User: The target is the iron-sulfur cluster assembly protein CyaY from Mannheimia succiniciproducens.

Target sequence: MNIAEFHQNIDQIWDSIEEQLENQDIDADCERQGAVFTITFENRTQIVINKQEPLLELWLASKLGGFHFSYKNGDWLNYEGKRFWDCLAQACAAHGEEVSFA

Starting antibody Fv, numbered sequentially along each chain: VH: QVQLQESGPGLVKPSQTLSLTCSFSGFSLTNSNVAIGWIRQPSGKGLEWLAHILGKGRILYNPSLKSRLTISKDTSKNQVSLKITSVTAADTAVYFCARNNLLINGLDSWGQGTLVTVSS VL: DIQMTQSTSSLSASVGDRVTITCRASQSISGDLNWYQQKPGKAVKLLIYWAKNLYSGVPSRFSGSGSGTDYTLTISSLQQEDFATYFCQQTKGKAYTFGQGTKLEIK

Folding the sequences together gives this model.
């Protein structure tokens, strides 16, 4: 994965997050600021998703802690083999919103 | 350095509206990871949360006081205001503003507080 | 609203002592608990967030523990500057609530 593919892939993930939250009527605000995507929930807590370009990593920070993902065979996986989408769903649940990501 | 300072009238008569201003520096409400909250403490008593306002404008009020509270912001002036209508002696307290760090959901910087006394 | 109870309003201790301050929630708050330090004439300080995480710049002698409804703040070796009032706060609900405080005094 080169740098251009890295950005394109993550931008598509961010678009998909916004679409899936909206389609499931989740009361959350999304904001993009450079390499950072922030989800703010109704209870005023936040999930932060960050591009780490030097490492070609996708980072997720939430109440559950920090997770770092690398792209492997079509999936973003952390060092334990957990998928980004599964970790994001668990993070949303910890922040009070049950969300299914496809 | 992050700093917050409350200003208020000191003395307010019963049934009037109490107006408070929080002026802050070292951060901006254009940052979506912060909010400003108001907390009060009657003499010798515990802390009571009143309201929060987020940089994007979302507002939360203490449900027991919601009908009397109005919070607003002026992002360009780094100020947040709180109004409490129809005050009584029960509203006598030290009033604090504080920054809520939304990443940890913690009030990580507080003002020194301002005393407001409701008396005739 | 979730009620927070600090059963001890005042506690006497000496420099060097291990001190434990307790806080109980009226329902499970799943570790959504902060600890604060208040001294007269000084800004309130955040010590612990999410029950056990030490806030930046807070001395390592402070620690937090607990789960469900029961939480503790521990000072492993009390220092002279630690004499203050300590508050817990739940952040599980949309309405924040605080314990009534525990004043730590010199013995």
């Amino acid at each position: 994965m080169n740098i251009a593919e890295f950005h394109q892939n993550i931008d598509q993930i961010w678009d998909s997050i916004e679409e899936q939250l909206e389609n499931q009527d989740i009361d959350a605000d999304c904001e993009r600021q450079g390499a950072v995507f922030t989800i703010t929930f109704e209870n005023r807590t936040q999930i932060v998703i960050n591009k780490q370009e030097p490492l070609l990593e996708l980072w997720l920070a939430s109440k559950l802690g920090g997770f770092h993902f690398s792209y492997k065979n079509g999936d973003w996986l952390n060092y334990e083999g957990k998928r980004f989408w599964d970790c994001l769903a668990q993070a949303c649940a910890a922040h009070g919103e049950e969300v299914s990501f496809a | 350095q992050v700093q917050l300072q409350e200003s208020g009238p000191g003395l307010v008569k019963p049934s009037q509206t109490l107006s408070l201003t929080c002026s802050f520096s070292g951060f901006s409400l254009t940052n979506s990871n912060v909010a400003i909250g108001w907390i009060r403490q009657p003499s010798g008593k515990g802390l009571e949360w009143l309201a929060h306002i987020l940089g994007k404008g979302r507002i939360l009020y203490n449900p027991s006081l919601k009908s009397r509270l109005t919070i607003s912001k002026d992002t360009s002036k780094n100020q947040v205001s709180l109004k409490i209508t129809s005050v009584t002696a029960a509203d006598t307290a030290v009033y604090f503003c504080a920054r809520n760090n939304l990443l940890i959901n913690g009030l990580d910087s507080w003002g020194q507080g301002t005393l407001v006394t409701v008396s005739s | 609203d979730i009620q927070m109870t600090q059963s001890t309003s005042s506690l006497s201790a000496s420099v060097g002592d291990r001190v434990t301050i307790t806080c109980r929630a009226s329902q499970s708050i799943s570790g959504d608990l902060n600890w604060y330090q208040q001294k007269p004439g000084k800004a309130v300080k955040l010590l612990i967030y999410w029950a056990k995480n030490l806030y930046s710049g807070v001395p390592s002698r402070f620690s937090g523990s607990g789960s469900g409804t029961d939480y503790t703040l521990t000072i492993s070796s009390l220092q002279q500057e630690d004499f203050a009032t300590y508050f817990c706060q739940q952040t599980k609900g949309k309405a924040y609530t605080f314990g009534q405080g525990t004043k730590l005094e010199i013995k």

Model: The structures here are modeled, so every effect on binding is a prediction rather than a measurement.

User: The first round is heavy-chain Leu60Thr. True or false: this variant and the starting design bind about equally?

Model: True, their predicted binding is about equal. Leu60 in CDR-H2 rests against target Arg44, while the shorter threonine hardly reaches it. The leucine's contact seems to contribute little, and the starting design remains the current lead.

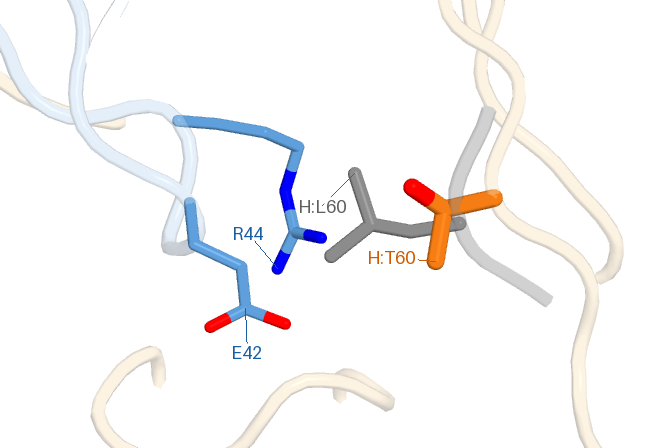
Heavy-chain Leu60Thr near target Glu42 and Arg44, with the old side chain gray, the new one orange and target residues blue. The close-ups each come from a single predicted structure, whose polar contacts are dashed; the text counts only contacts that most of the models share.

User: Does binding rise after heavy-chain Leu102Tyr?

Model: No, it is predicted to fall sharply. Leu102 in CDR-H3 lies against target Arg44 and Gln46. The variant has no reliable modeled placement, so its contacts are unknown, but the aromatic ring may be too bulky for the space.

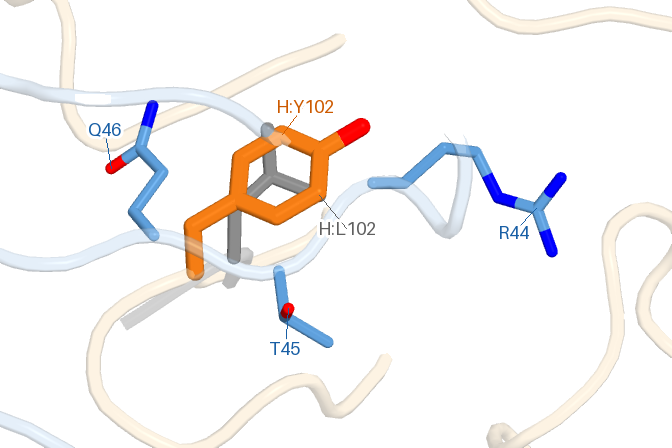
Heavy-chain Leu102Tyr with target Arg44, Thr45 and Gln46.

User: If I drop light-chain Asp32Gln from the panel, would I miss a better binder?

Model: No, predicted binding declines steeply. Asp32 in CDR-L1 forms a salt bridge with target Lys63, and the variant cannot be placed with confidence. Glutamine can hydrogen bond but is neutral, which suggests that the negative charge matters.

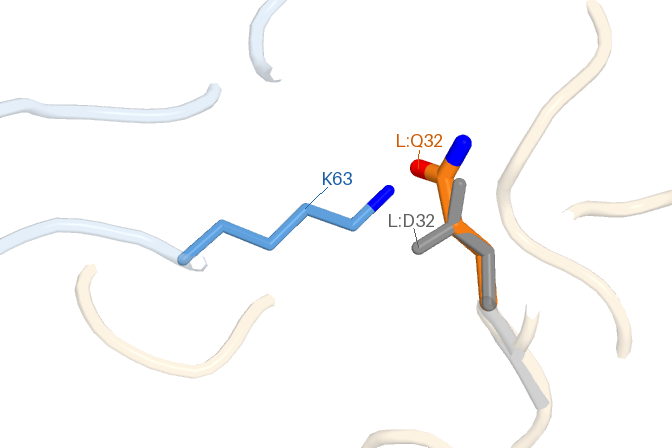
Light-chain Asp32Gln, overlaid on the earlier design's pose, with target Lys63.

User: Is it correct to say that heavy-chain Leu102Ser outperforms the current lead?

Model: Incorrect; it is predicted to underperform by a wide margin, and no dependable bound structure emerges. Small, polar serine probably cannot replace leucine's packing against target Arg44 and Gln46. Together with tyrosine, it suggests that this position needs a particular size and shape.

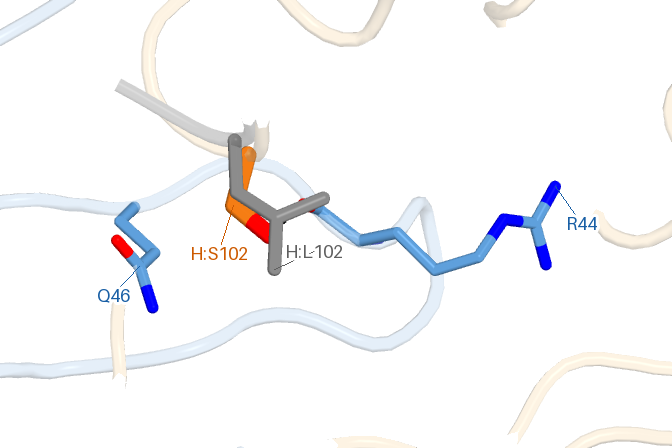
Heavy-chain Leu102Ser with target Arg44 and Gln46.

User: Does the heavy-chain Arg58Tyr variant lose affinity?

Model: Yes, the predicted loss is large. Arg58 in CDR-H2 forms salt bridges with target Asp27 and Asp29. The variant's position is uncertain, but neutral tyrosine cannot pair with those charges, a plausible cost in this design.

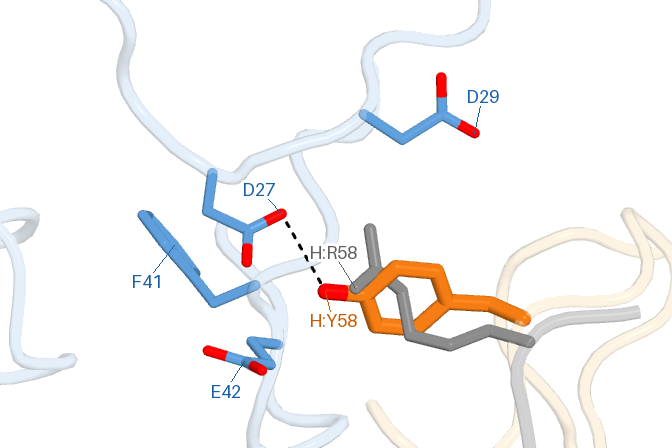
Heavy-chain Arg58Tyr with target Asp27, Asp29, Phe41 and Glu42.

User: Claim: heavy-chain Lys56Ser and the current lead bind about equally. True or false?

Model: False; the variant is expected to bind worse. Lys56 in CDR-H2 lies along target Glu31, forms a salt bridge with it and hydrogen bonds to the backbone of target Cys30. Serine likely lacks the reach and charge for this role, though the modeled complex is too uncertain to show its contacts.

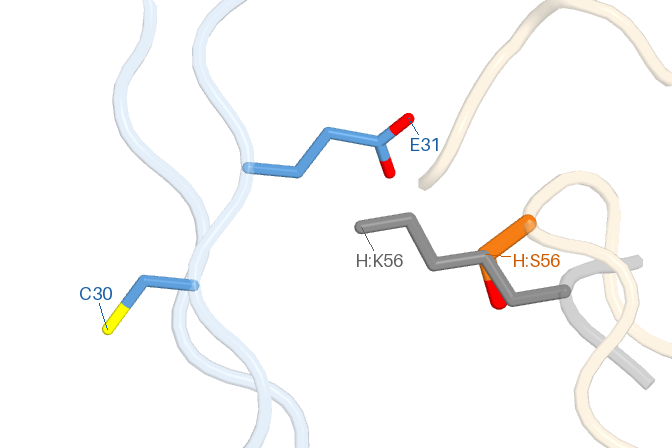
Heavy-chain Lys56Ser with target Cys30 and Glu31.

User: Tell me whether binding rises after light-chain Lys94Tyr.

Model: No, predicted binding falls. Lys94 in CDR-L3 meets target Glu42 through packing and a salt bridge, while its backbone hydrogen bonds to target Arg44. The variant has no trustworthy pose, and either the lost charge or the added bulk could be responsible.

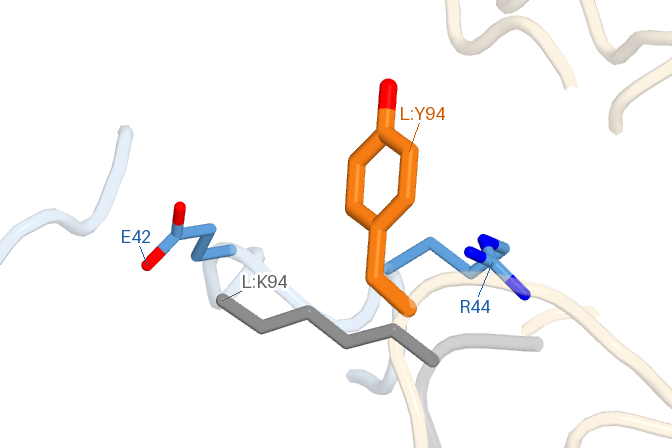
Light-chain Lys94Tyr with target Glu42 and Arg44.

User: Would leaving out heavy-chain Leu60Arg mean missing a better binder?

Model: No, computed binding drops greatly, and the antibody cannot be positioned reliably. The substitution puts a positive charge where leucine touches target Arg44, so repulsion between the arginines is a reasonable explanation.

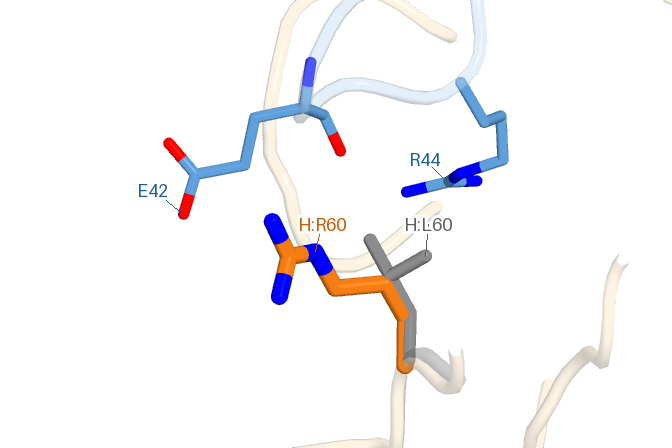
Heavy-chain Leu60Arg, overlaid on the earlier design's pose, with target Glu42 and Arg44.

User: Is it correct that heavy-chain Leu103Val outperforms the current lead?

Model: Incorrect; it underperforms in the predictions. Leu103 in CDR-H3 only grazes target Gln46 and Val48, and the variant's binding mode is unresolved. Such light contacts do not explain the loss.

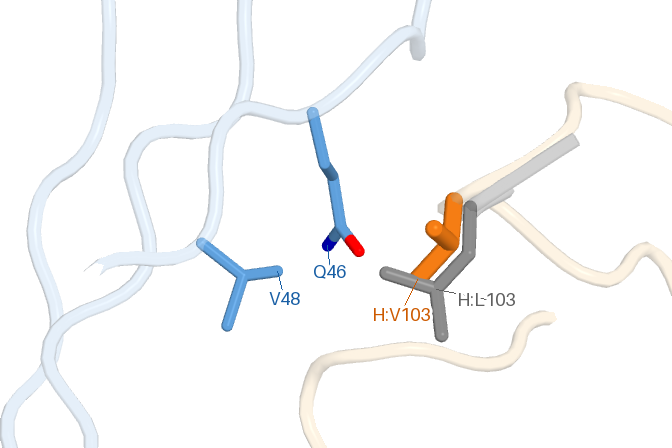
Heavy-chain Leu103Val with target Gln46 and Val48.

User: Does heavy-chain Leu60Asp cost affinity?

Model: No, it brings a large predicted gain and becomes the current lead. Aspartate keeps leucine's contact with target Arg44 and adds a salt bridge. Charge pairing would account for the series at this position: neutral threonine changes little, positive arginine hurts and negative aspartate helps.

Other contacts shift too. Heavy-chain Arg58 gives up its salt bridges to target Asp27 and Asp29 and hydrogen bonds to the backbone of target Phe41 and Glu42, which brings it near the like charge of Arg44. Heavy-chain Ser32 loses its hydrogen bond to target Glu31.

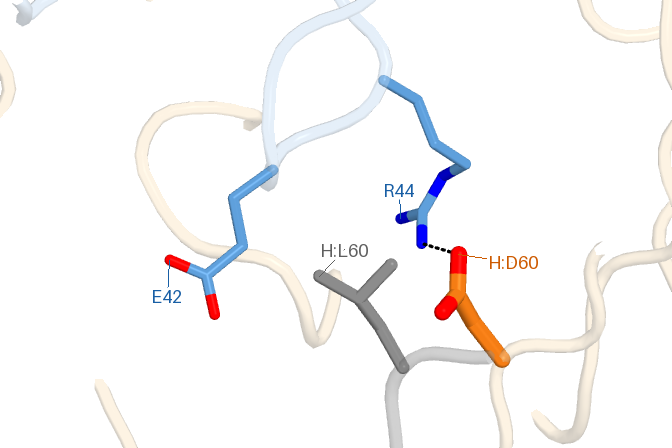
Heavy-chain Leu60Asp with target Glu42 and Arg44.

User: True or false: adding heavy-chain Ser32Arg leaves binding about equal to that of the current lead?

Model: True, predicted binding is about equal, so the substitution is not kept. This CDR-H1 position retains its backbone hydrogen bond to target Gln46. Arginine adds packing against target Glu31 and Gln33 and a salt bridge with Glu31. The cost of restraining and desolvating a long, charged side chain may cancel those gains.

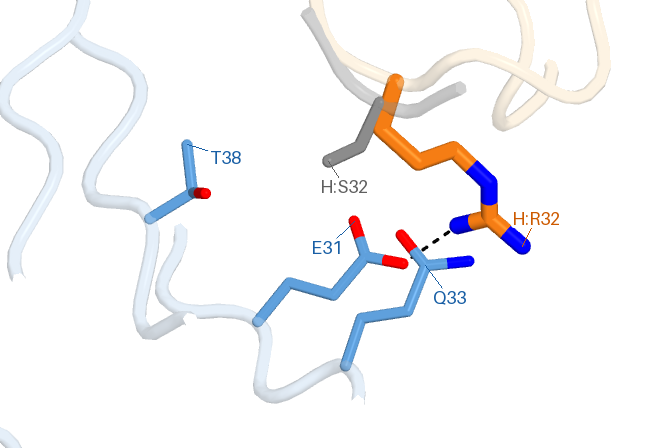
Heavy-chain Ser32Arg with target Glu31, Gln33 and Thr38.

User: With heavy-chain Asp60 in place, does binding rise after heavy-chain Arg58Tyr?

Model: No, it is predicted to fall, though by less than in the earlier round. Arg58 now touches target Glu42 and hydrogen bonds to the backbone there and at Phe41. Tyrosine instead leans on target Arg44, and the lost bonds may outweigh any relief from charge repulsion.

Elsewhere, heavy-chain Asn33 gains a hydrogen bond to target Thr38, and heavy-chain Lys56 trades packing against target Glu31 for a salt bridge with Asp29. Heavy-chain Leu54 loses its packing against target Arg44, and light-chain Lys92 its backbone hydrogen bond to target Asn43.

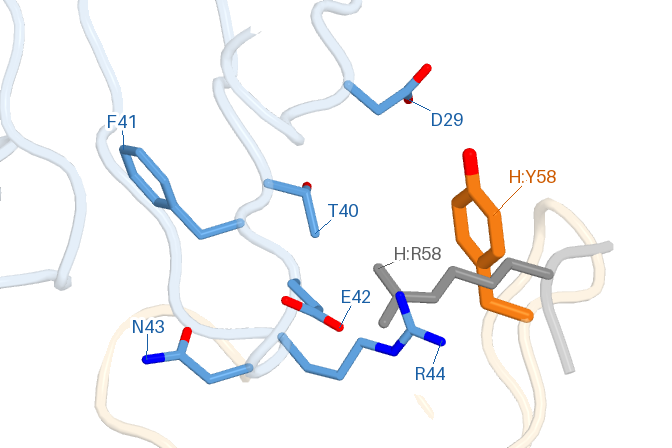
Heavy-chain Arg58Tyr with target Asp29, Thr40, Phe41, Glu42, Asn43 and Arg44.

User: If I skip heavy-chain Leu102Gln, do I pass over a better binder?

Model: No, modeled binding is far weaker, with no credible bound arrangement. In the current lead, Leu102 sits against target Gln46. Glutamine is close to leucine in size but polar, so the position appears to need hydrophobic character as well as fit.

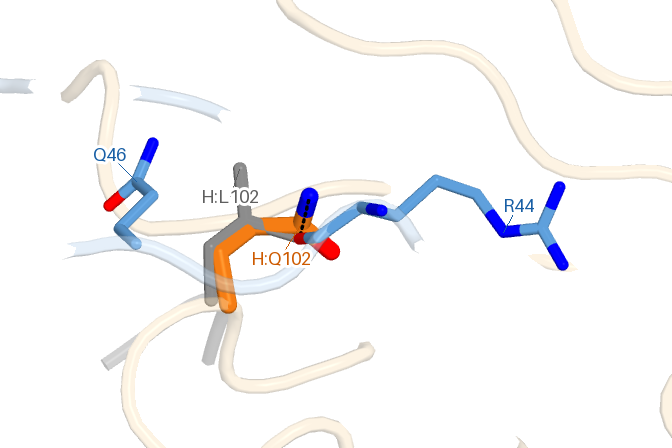
Heavy-chain Leu102Gln with target Arg44 and Gln46.

User: Is it correct to say that heavy-chain Ser32Val outperforms the current lead?

Model: Correct; it is predicted to bind better, and it joins heavy-chain Asp60 in the current lead. Valine preserves the backbone hydrogen bond to target Gln46 and nestles against target Glu31, Gln33 and Thr38. Even polar residues offer carbon surfaces, and compact valine may cover them at less cost than flexible, charged arginine.

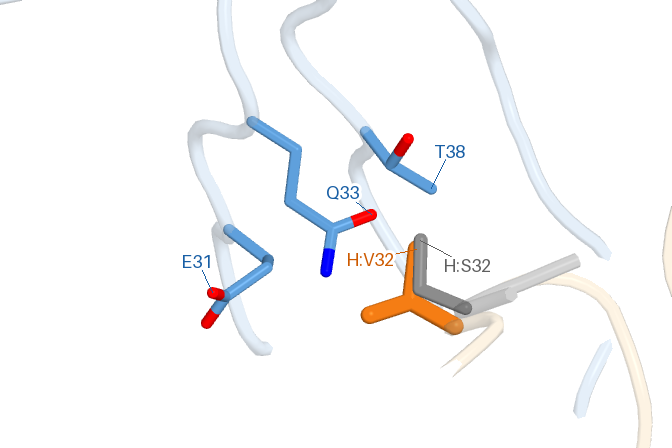
Heavy-chain Ser32Val with target Glu31, Gln33 and Thr38.

User: Does the light-chain Tyr96Val variant lose affinity?

Model: No, it gains predicted affinity, and the substitution is carried forward. Tyr96 in CDR-L3 presses against target Arg44, whereas valine only brushes it. Heavy-chain Asp60 also stops packing against Arg44 but keeps its salt bridge. These lost contacts do not explain the gain, although removing the ring might ease crowding.

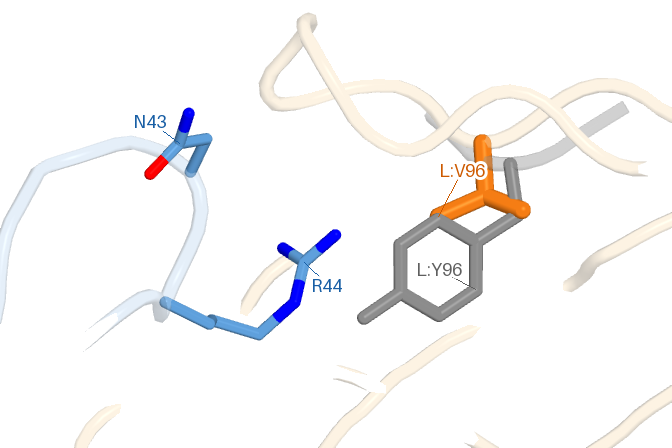
Light-chain Tyr96Val with target Asn43 and Arg44.

User: Claim: light-chain Ser30Asp and the current lead bind about equally. True or false?

Model: True, they are on par in the predictions, and serine stays. Either residue at this CDR-L1 position hydrogen bonds to target Lys63 through its own backbone. Aspartate forms no salt bridge with that lysine, which may be why its charge adds nothing.

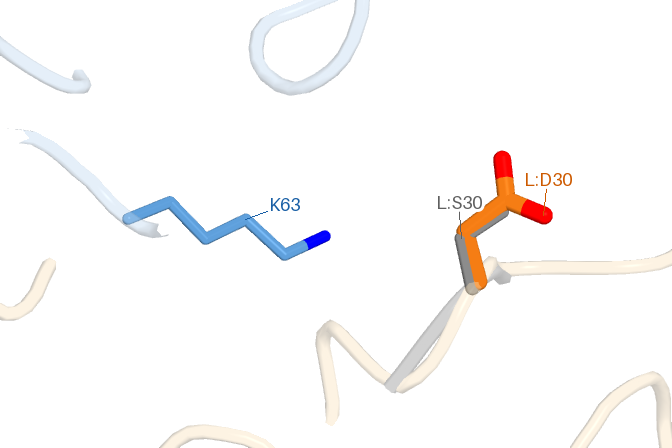
Light-chain Ser30Asp with target Lys63.

User: Determine whether binding rises after light-chain Ser30Glu.

Model: No, predicted binding stays flat, and the current lead is unchanged. Despite its longer reach, glutamate makes only the same backbone hydrogen bond to target Lys63. As with aspartate, the side chain seems to matter little.

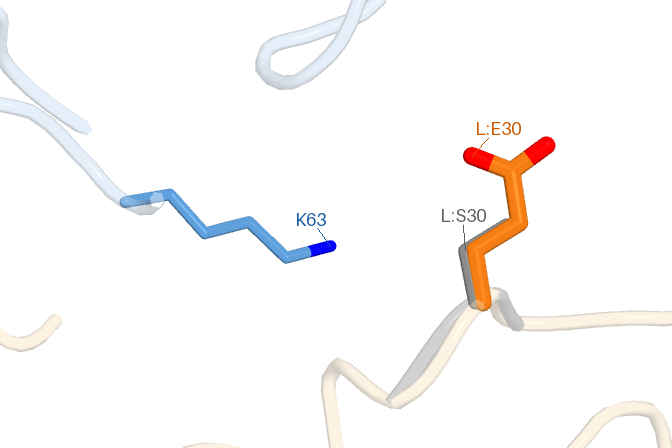
Light-chain Ser30Glu with target Lys63.

User: Which design comes out best overall?

Model: The design combining heavy-chain Leu60Asp, heavy-chain Ser32Val and light-chain Tyr96Val. It is predicted to bind far better than the start, and its interface is modeled with confidence.

Its sequence: VH: QVQLQESGPGLVKPSQTLSLTCSFSGFSLTNVNVAIGWIRQPSGKGLEWLAHILGKGRIDYNPSLKSRLTISKDTSKNQVSLKITSVTAADTAVYFCARNNLLINGLDSWGQGTLVTVSS VL: DIQMTQSTSSLSASVGDRVTITCRASQSISGDLNWYQQKPGKAVKLLIYWAKNLYSGVPSRFSGSGSGTDYTLTISSLQQEDFATYFCQQTKGKAVTFGQGTKLEIK

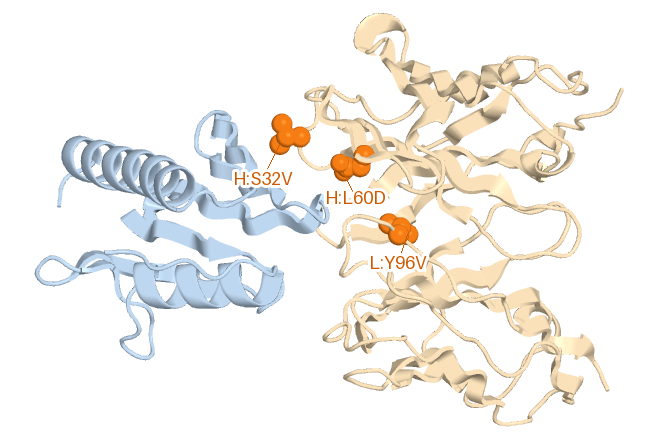
The whole final complex, with the target pale blue, the antibody pale orange and side chains that differ from the start as orange spheres.

User: What does this target want from a binder?

Model: The predictions favor complementary charges at specific sites: aspartate at heavy-chain 60 for target Arg44, aspartate at light-chain 32 for target Lys63, and lysine at heavy-chain 56 for target Glu31. They also favor keeping heavy-chain Arg58 and light-chain Lys94 beside target Glu42, although in the final model these supply packing and hydrogen bonds involving backbone atoms, with no salt bridge.

Elsewhere they favor aliphatic side chains of a suitable size. That means valine at heavy-chain 32 against the target strands bearing Glu31, Gln33 and Thr38, leucine at heavy-chain 102 against target Gln46, and valine at light-chain 96 near target Arg44. Leucine is also preferred to valine at heavy-chain 103, for reasons the contacts leave open.

The predictions argue against a positive charge at heavy-chain 60, neutral replacements for the charged residues above, and polar or bulky aromatic side chains at heavy-chain 102. A nearby opposite charge alone is not enough, since arginine at heavy-chain 32 and acidic residues at light-chain 30 bring no predicted gain.